The target is a nonstructural protein from Microviridae sp., possibly a single domain of it.

Target sequence: MKTILCSIFDIKSGVYTAPSAFMNDATAIRSATILRADPASPMYAHPEDYVLYKIGEFENTDCSITMETPPIPLGKFIEFKVPAAPTAVDPKNENDPRLEEAKS

Starting binder: SDDKLDAEKMNLKLELQVLMAVLQYFMKNPDQFSKKALKNLKKQIKKAIKRAKNLGYSYADELDEELVERFVKYVDSN

The two are predicted to dock like this:
């Protein structure tokens, strides 16, 4: 199975985080959006300072790694809209499973 | 130029971080890796180390050299 590899770039420190694997770009952006909404994360306090990058692909059957050179920006965290507050106008789901996925 | 060299070092840093993450995943899940996959991982690690030496890049922050040495010995013995 092939996955994309992503990392978060901190503009202020010039450092990339440890890589994470995602099924596709949309799944990586969804996870970044959850992380931006998490008060415990630095992306919540300073979303303008972080960029989500696609840095490569990983094939788990043979451990093939293909690096993106240069990394491809998927977006700044400030561009990732926090999901609409479900209780503000039209509450859809009080137990948002995306928040539970972000814990792991 | 120095800008191109800095970009190559950053790209190498990212590749080394990925390789270390995959190696750590193997250490936790050794039964999920075929012999072919482990030989390929070893080859990729060695190629990245050679590239680091050619660029004068110190890779000690990204790779646990003791773990890499143990992994290479394991693959070479099996």
């Amino acid at each position: 199975m092939k996955t994309i590899l992503c990392s978060i770039f901190d503009i202020k420190s010039g450092v990339y985080t440890a890589p994470s694997a995602f099924m596709n770009d949309a799944t990586a952006i969804r996870s970044a959006t959850i992380l931006r909404a998490d008060p415990a994360s630095p992306m919540y306090a300073h979303p303008e300072d972080y960029v989500l990058y696609k840095i490569g692909e990983f094939e788990n059957t043979d451990c093939s790694i293909t690096m993106e050179t240069p990394p491809i920006p998927l977006g700044k965290f400030i561009e990732f809209k926090v999901p609409a507050a479900p209780t503000a106008v039209d509450p859809k789901n009080e137990n948002d499973p995306r928040l539970e996925e972000a814990k792991s | 130029s120095d800008d191109k060299l800095d970009a190559e070092k950053m790209n190498l840093k990212l590749e080394l971080q990925v390789l270390m993450a995959v190696l750590q995943y193997f250490m936790k899940n050794p039964d999920q890796f075929s012999k072919k996959a482990l030989k390929n991982l070893k080859k990729q690690i060695k190629k990245a180390i050679k590239r680091a030496k050619n660029l004068g890049y110190s890779y000690a922050d990204e790779l646990d050299e003791e773990l890499v040495e143990r992994f290479v010995k394991y693959v070479d013995s099996n």

Every structure and binding outcome here is predicted by computation, not measured.

## Mutant 1

Q: The binder's E15, in helix 1, rests against target M67. What does swapping E to Y at position 15 do?

A: The mutant is predicted to bind better and becomes the baseline. Y15 reaches target I65 as well as M67. Elsewhere, binder A21 meets target P19, while binder L14 loses target I55. An aromatic ring probably covers these nonpolar strand residues better than a charged carboxylate can.

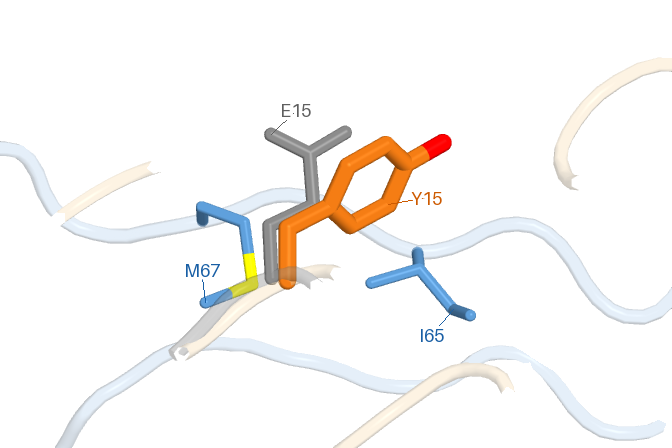
E to Y at position 15 beside target I65 and M67, with the old side chain gray, the new one orange and the target blue. The close-ups each come from a single predicted structure, whose polar contacts are dashed; the text counts only contacts that most of the models share.

## Mutant 2

Q: Binder N11 touches target T69, the loop residue F33 touches target C63, and A37 in helix 2 touches target D62 and C63. What follows from N to L at position 11, F to L at 33 and A to F at 37?

A: The predicted effect is strongly negative, and the baseline stays. The model cannot place this binder reliably, so no contacts explain the result and no single swap can be blamed.

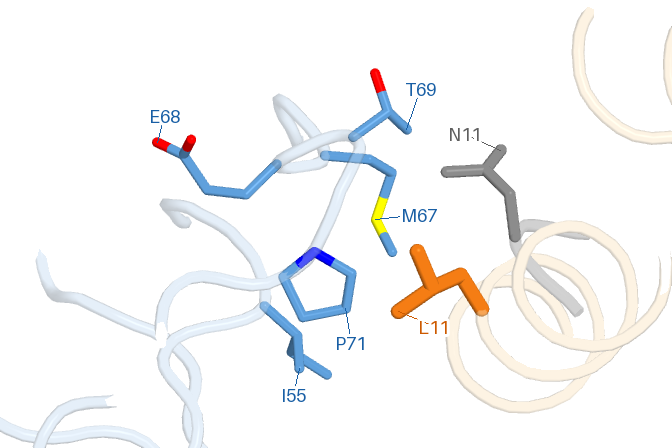
N to L at position 11, with target M67, E68 and T69.

## Mutant 3

Q: Binder L19, in helix 1, lies against target I65. How does L to I at position 19 fare?

A: Predicted binding is about the same, so L19 stays. I19 only grazes I65, and binder A21 loses target P19. A snug fit here seems dispensable, at least while the side chain remains nonpolar.

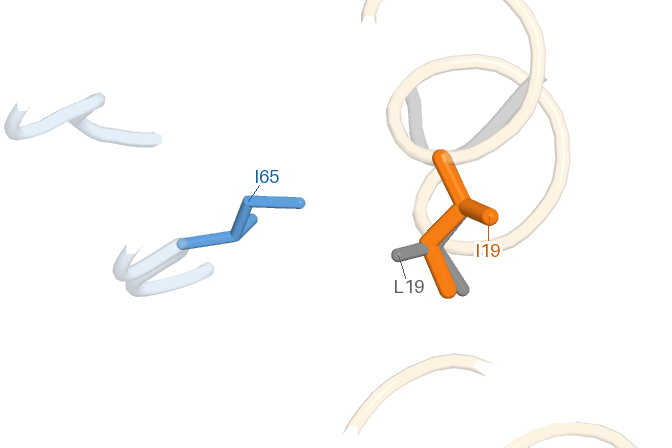
L to I at position 19, with target I65.

## Mutant 4

Q: At that same contact with target I65, what about L to D at position 19?

A: This is a much poorer predicted binder, with no dependable placement on the target, and it is set aside. Since isoleucine is tolerated with little contact, the likely trouble is the charge, which is costly to bury beside a nonpolar side chain. Aspartate also tends to weaken helices.

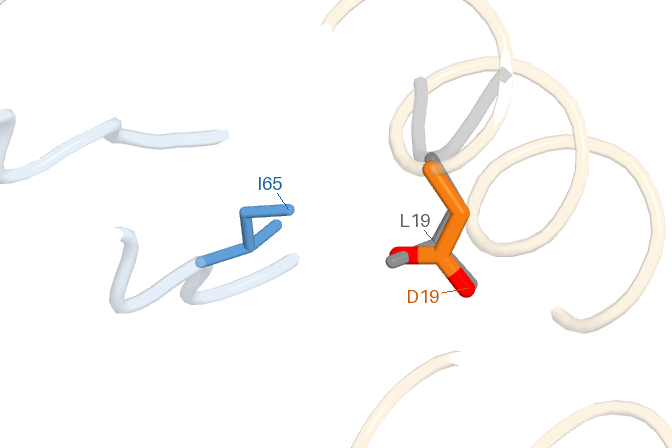
L to D at position 19, laid onto the earlier design's pose, with target I65.

## Mutant 5

Q: Binder Y15 covers target I65 and M67, F33 touches target C63, and Q44 in helix 2 hydrogen-bonds to the target backbone at C63 and I65. What comes of Y to T at position 15, F to Y at 33 and Q to G at 44?

A: The mutant is predicted to bind far worse and is dropped. Its position on the target is uncertain. Threonine offers less covering surface and glycine has no side chain to make hydrogen bonds, but the swaps' effects cannot be separated.

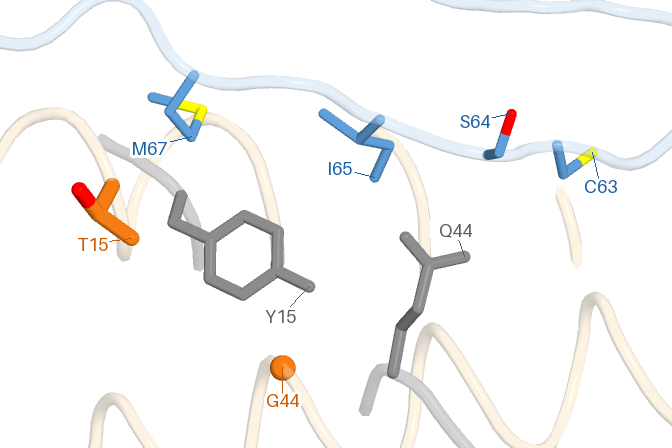
Y to T at position 15 and Q to G at 44, with target C63, I65 and M67.

## Mutant 6

Q: Binder Y15 meets target I65 and M67, A37 meets D62 and C63, and Q44 bonds to the target backbone. What happens with Y to L at position 15, A to I at 37 and Q to H at 44?

A: The predicted effect is large and negative, leaving the baseline in place. L15 keeps only M67, I37 retains alanine's partners, and H44 brushes I65 without the hydrogen bonds. Binder V18 and A21 lose target M67 and P19, respectively, and binder N40 loses its bond to target D62. Both helices seem to loosen their hold, perhaps through several swaps at once.

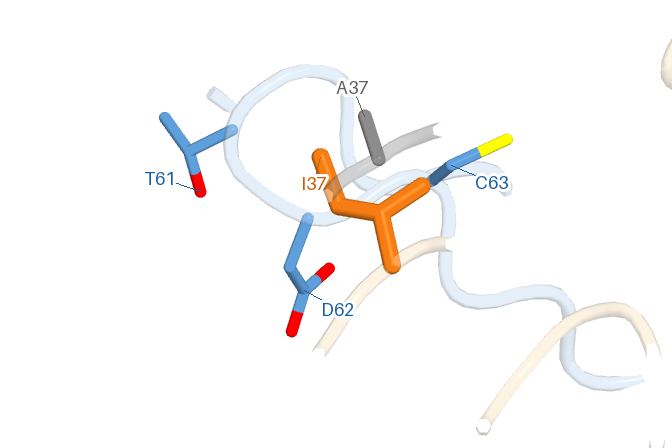
A to I at position 37, with target T61, D62 and C63.

## Mutant 7

Q: Binder N40, in helix 2, hydrogen-bonds to the backbone of target D62. What does N to H at position 40 bring?

A: The predicted effect is neutral, and N40 stays. H40 keeps the bond and also leans on target S64. Histidine's ring can donate a hydrogen bond much as asparagine's amide does, which probably makes them interchangeable here.

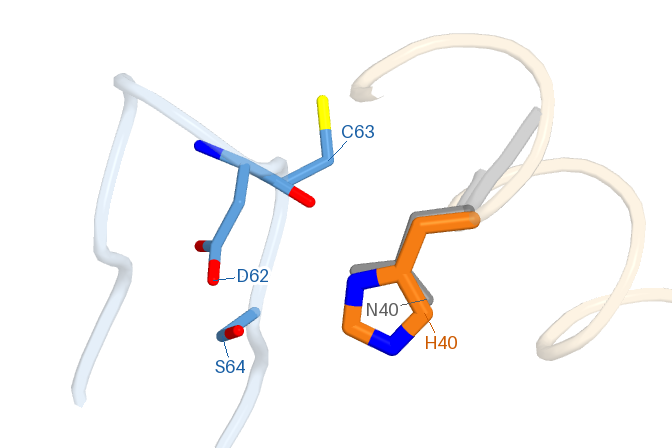
N to H at position 40, with target D62, C63 and S64.

## Mutant 8

Q: In helix 2, binder N40 and Q44 bond to the target backbone, while L41 only skims target C63. How do N to W at position 40, L to Q at 41 and Q to V at 44 fare together?

A: They give a far poorer predicted binder, which is not kept. No trustworthy complex emerges. Valine cannot replace glutamine's hydrogen bonds, tryptophan may crowd the site, and glutamine at 41 may disturb the binder's own packing; any of these could contribute.

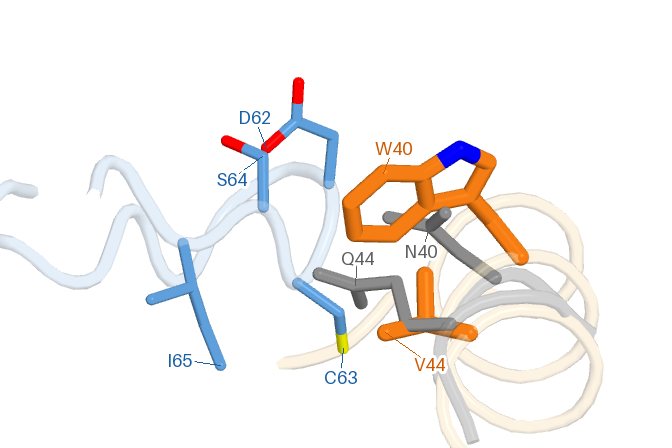
N to W at position 40 and Q to V at 44, with target D62 through I65.

## Mutant 9

Q: In helix 1, binder Q17 lightly touches target Y16, T17 and P19, and Q24 has no consistent partner on the target. Q44 holds the target backbone at C63 and I65. What results from Q to V at position 17, Q to H at 24 and Q to N at 44?

A: The mutant is predicted to bind much worse, so the baseline holds. V17 settles against P19, H24 remains uninvolved, and N44 merely brushes C63. Asparagine has glutamine's amide but is one carbon shorter, so it probably cannot reach the backbone. That loss is the leading suspect, though it is not tested alone.

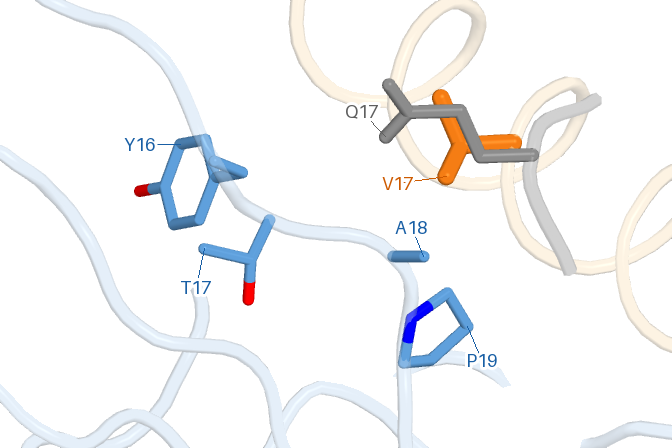
Q to V at position 17, with target Y16 through P19.

## Mutant 10

Q: Binder L14 lies on target Y16, while N40 and Q44 bond to the target backbone. What is the effect of L to I at position 14, N to Q at 40 and Q to L at 44?

A: The predicted effect is sharply negative, and none of the swaps is kept. I14 loses its hold, Q40 touches target C63 without the bond to D62, and L44 only grazes C63 and I65. Binder M10, Y15 and V18 lose target Y16, I65 and L5, respectively. Binder Y25 gains target F58, and binder S34 bonds to the backbone of target T61. The binder appears to shift, possibly because its original backbone anchors are gone.

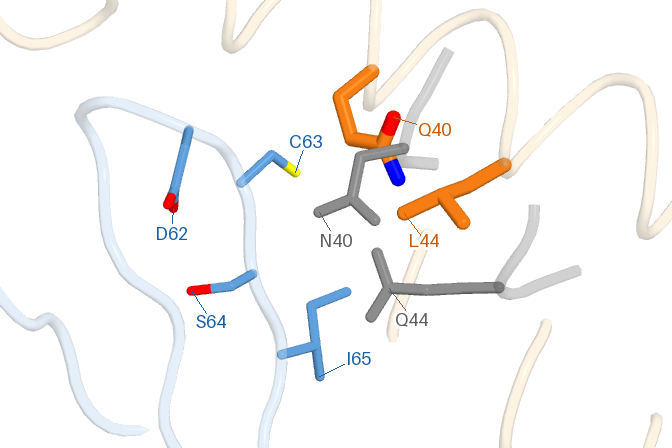
N to Q at position 40 and Q to L at 44, with target D62 through I65.

## Mutant 11

Q: In helix 1, binder M10 touches target Y16 and A21 touches target P19. Binder L67, in helix 3, has no lasting target contact. What do M to Q at position 10, A to Q at 21 and L to M at 67 do?

A: The result is a better predicted binder and the new baseline. Q10 keeps Y16, Q21 both touches P19 and hydrogen-bonds to its backbone, and the binder's M67 stays off the interface. Binder N11 gains a bond to the backbone of target E68, binder L14 regains target I55, and binder Q17 settles on P19, although V18 loses target M67. Glutamine's reach and amide at 21 offer a plausible explanation, but the credit belongs to the swaps jointly.

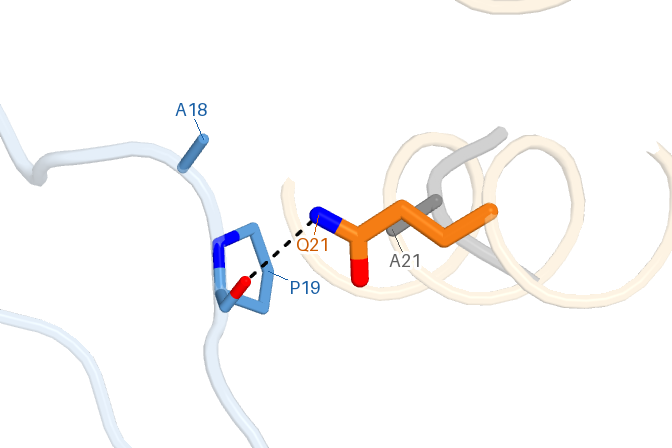
A to Q at position 21, with target A18 and P19.

## Mutant 12

Q: Binder A37 sits against target D62 and C63. What changes with A to M at position 37?

A: Predicted binding hardly moves, and A37 stays. M37 keeps both partners and extends to target T61. There seems to be room for a flexible side chain, but this largely polar patch may offer little reward for extra nonpolar surface.

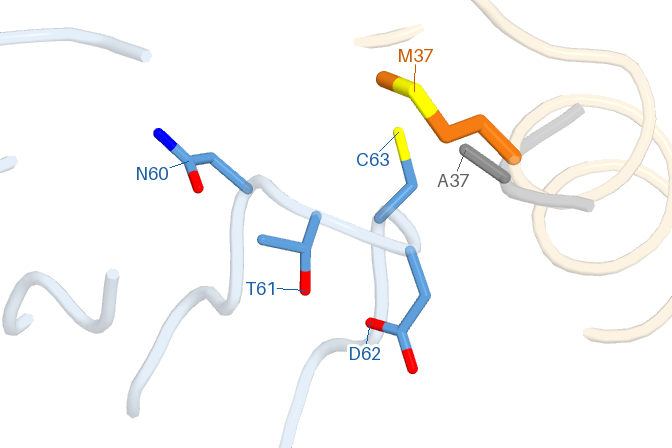
A to M at position 37, with target T61, D62 and C63.

## Mutant 13

Q: Binder Y15 spans target I65 and M67. What does Y to N at position 15 do?

A: The mutant is predicted to bind worse, so Y15 remains. N15 touches M67 but misses I65, as glutamate and leucine do. This swap stands alone, strengthening the inference that a broad ring is valuable for covering both residues.

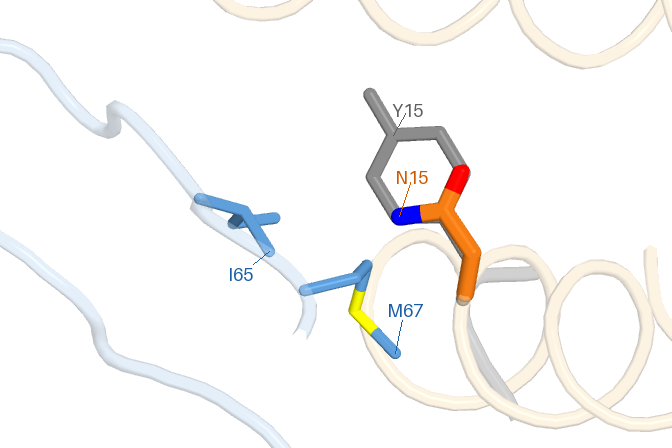
Y to N at position 15, with target I65 and M67.

## Mutant 14

Q: Binder K73, in helix 3, makes no regular contact with the target. What follows from K to D at position 73?

A: The predicted effect is negligible, and K73 stays. D73 is also clear of the target, which probably explains why reversing the charge matters so little. Binder N40 gains a hydrogen bond to target S64, with no evident benefit.

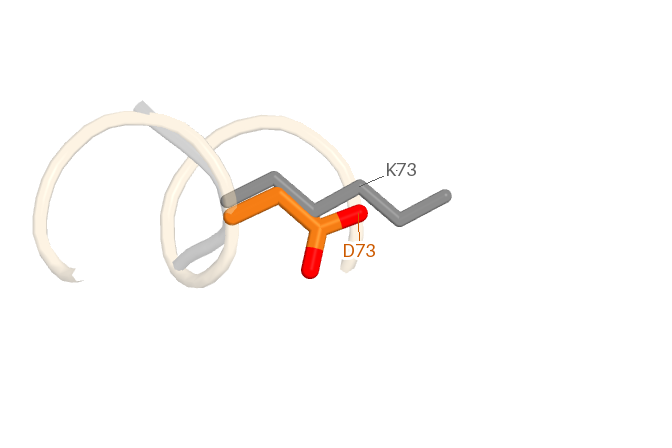
K to D at position 73, with no target residue close enough to draw.

## Mutant 15

Q: Binder V22, in helix 1, meets target F58. How does V to L at position 22 fare?

A: It is predicted to bind about equally well, so V22 stays. L22 keeps F58 and reaches target R98 and L99, while binder K36 picks up target D62. The contacts do not explain why this added reach brings no gain.

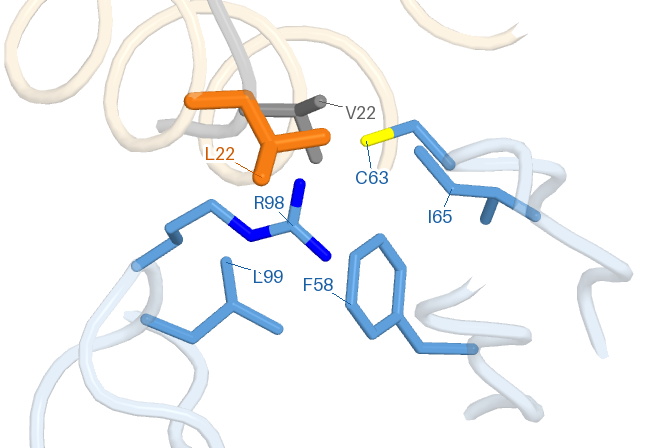
V to L at position 22, with target F58, R98 and L99.

## Mutant 16

Q: Binder Y74, in helix 3, has no persistent target partner. What comes of Y to H at position 74?

A: Predicted binding is essentially unchanged, and Y74 stays. H74 likewise remains off the interface, so the target is probably indifferent to which ring sits here.

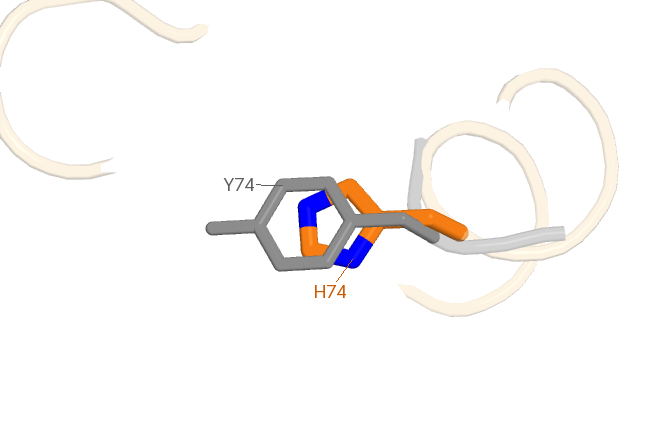
Y to H at position 74, with no target residue close enough to draw.

## The final design and what the target wants

Mutant 11 is the best overall, carrying E to Y at position 15, M to Q at 10, A to Q at 21 and L to M at 67. It is predicted to bind far better than the starting binder, and its interface is modelled with confidence.

Final binder: SDDKLDAEKQNLKLYLQVLMQVLQYFMKNPDQFSKKALKNLKKQIKKAIKRAKNLGYSYADELDEEMVERFVKYVDSN

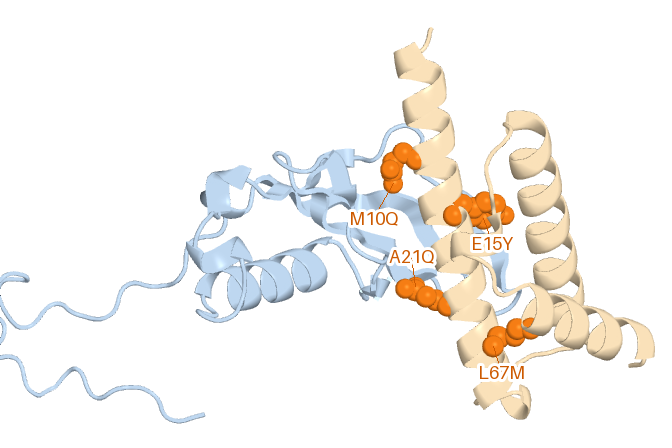
The whole final complex, with the target pale blue, the binder pale orange and the side chains that differ from the start as orange spheres.

The predictions favor a nonpolar face on helix 1, with binder L14, Y15, V18, L19 and V22 covering target L5, Y16, P19, I55, F58, I65 and M67. Position 15 does best with tyrosine among the residues tried, while 19 accepts leucine or isoleucine and 22 accepts valine or leucine. Binder F33 and A37 add contact around target C63.

They also favor polar side chains that reach the target's backbone: asparagine or histidine at 40 for D62, glutamine at 44 for C63 and I65, and possibly Q21 for P19 and N11 for E68. Every mutant replacing Q44 is a far poorer predicted binder, although each carries other swaps too.

Extra bulk at 22 or 37 and the swaps at 73 and 74 bring no predicted gain. The changes to avoid are aspartate at 19, a small polar residue at 15 and, most likely, anything that gives up the backbone hydrogen bonds at 44.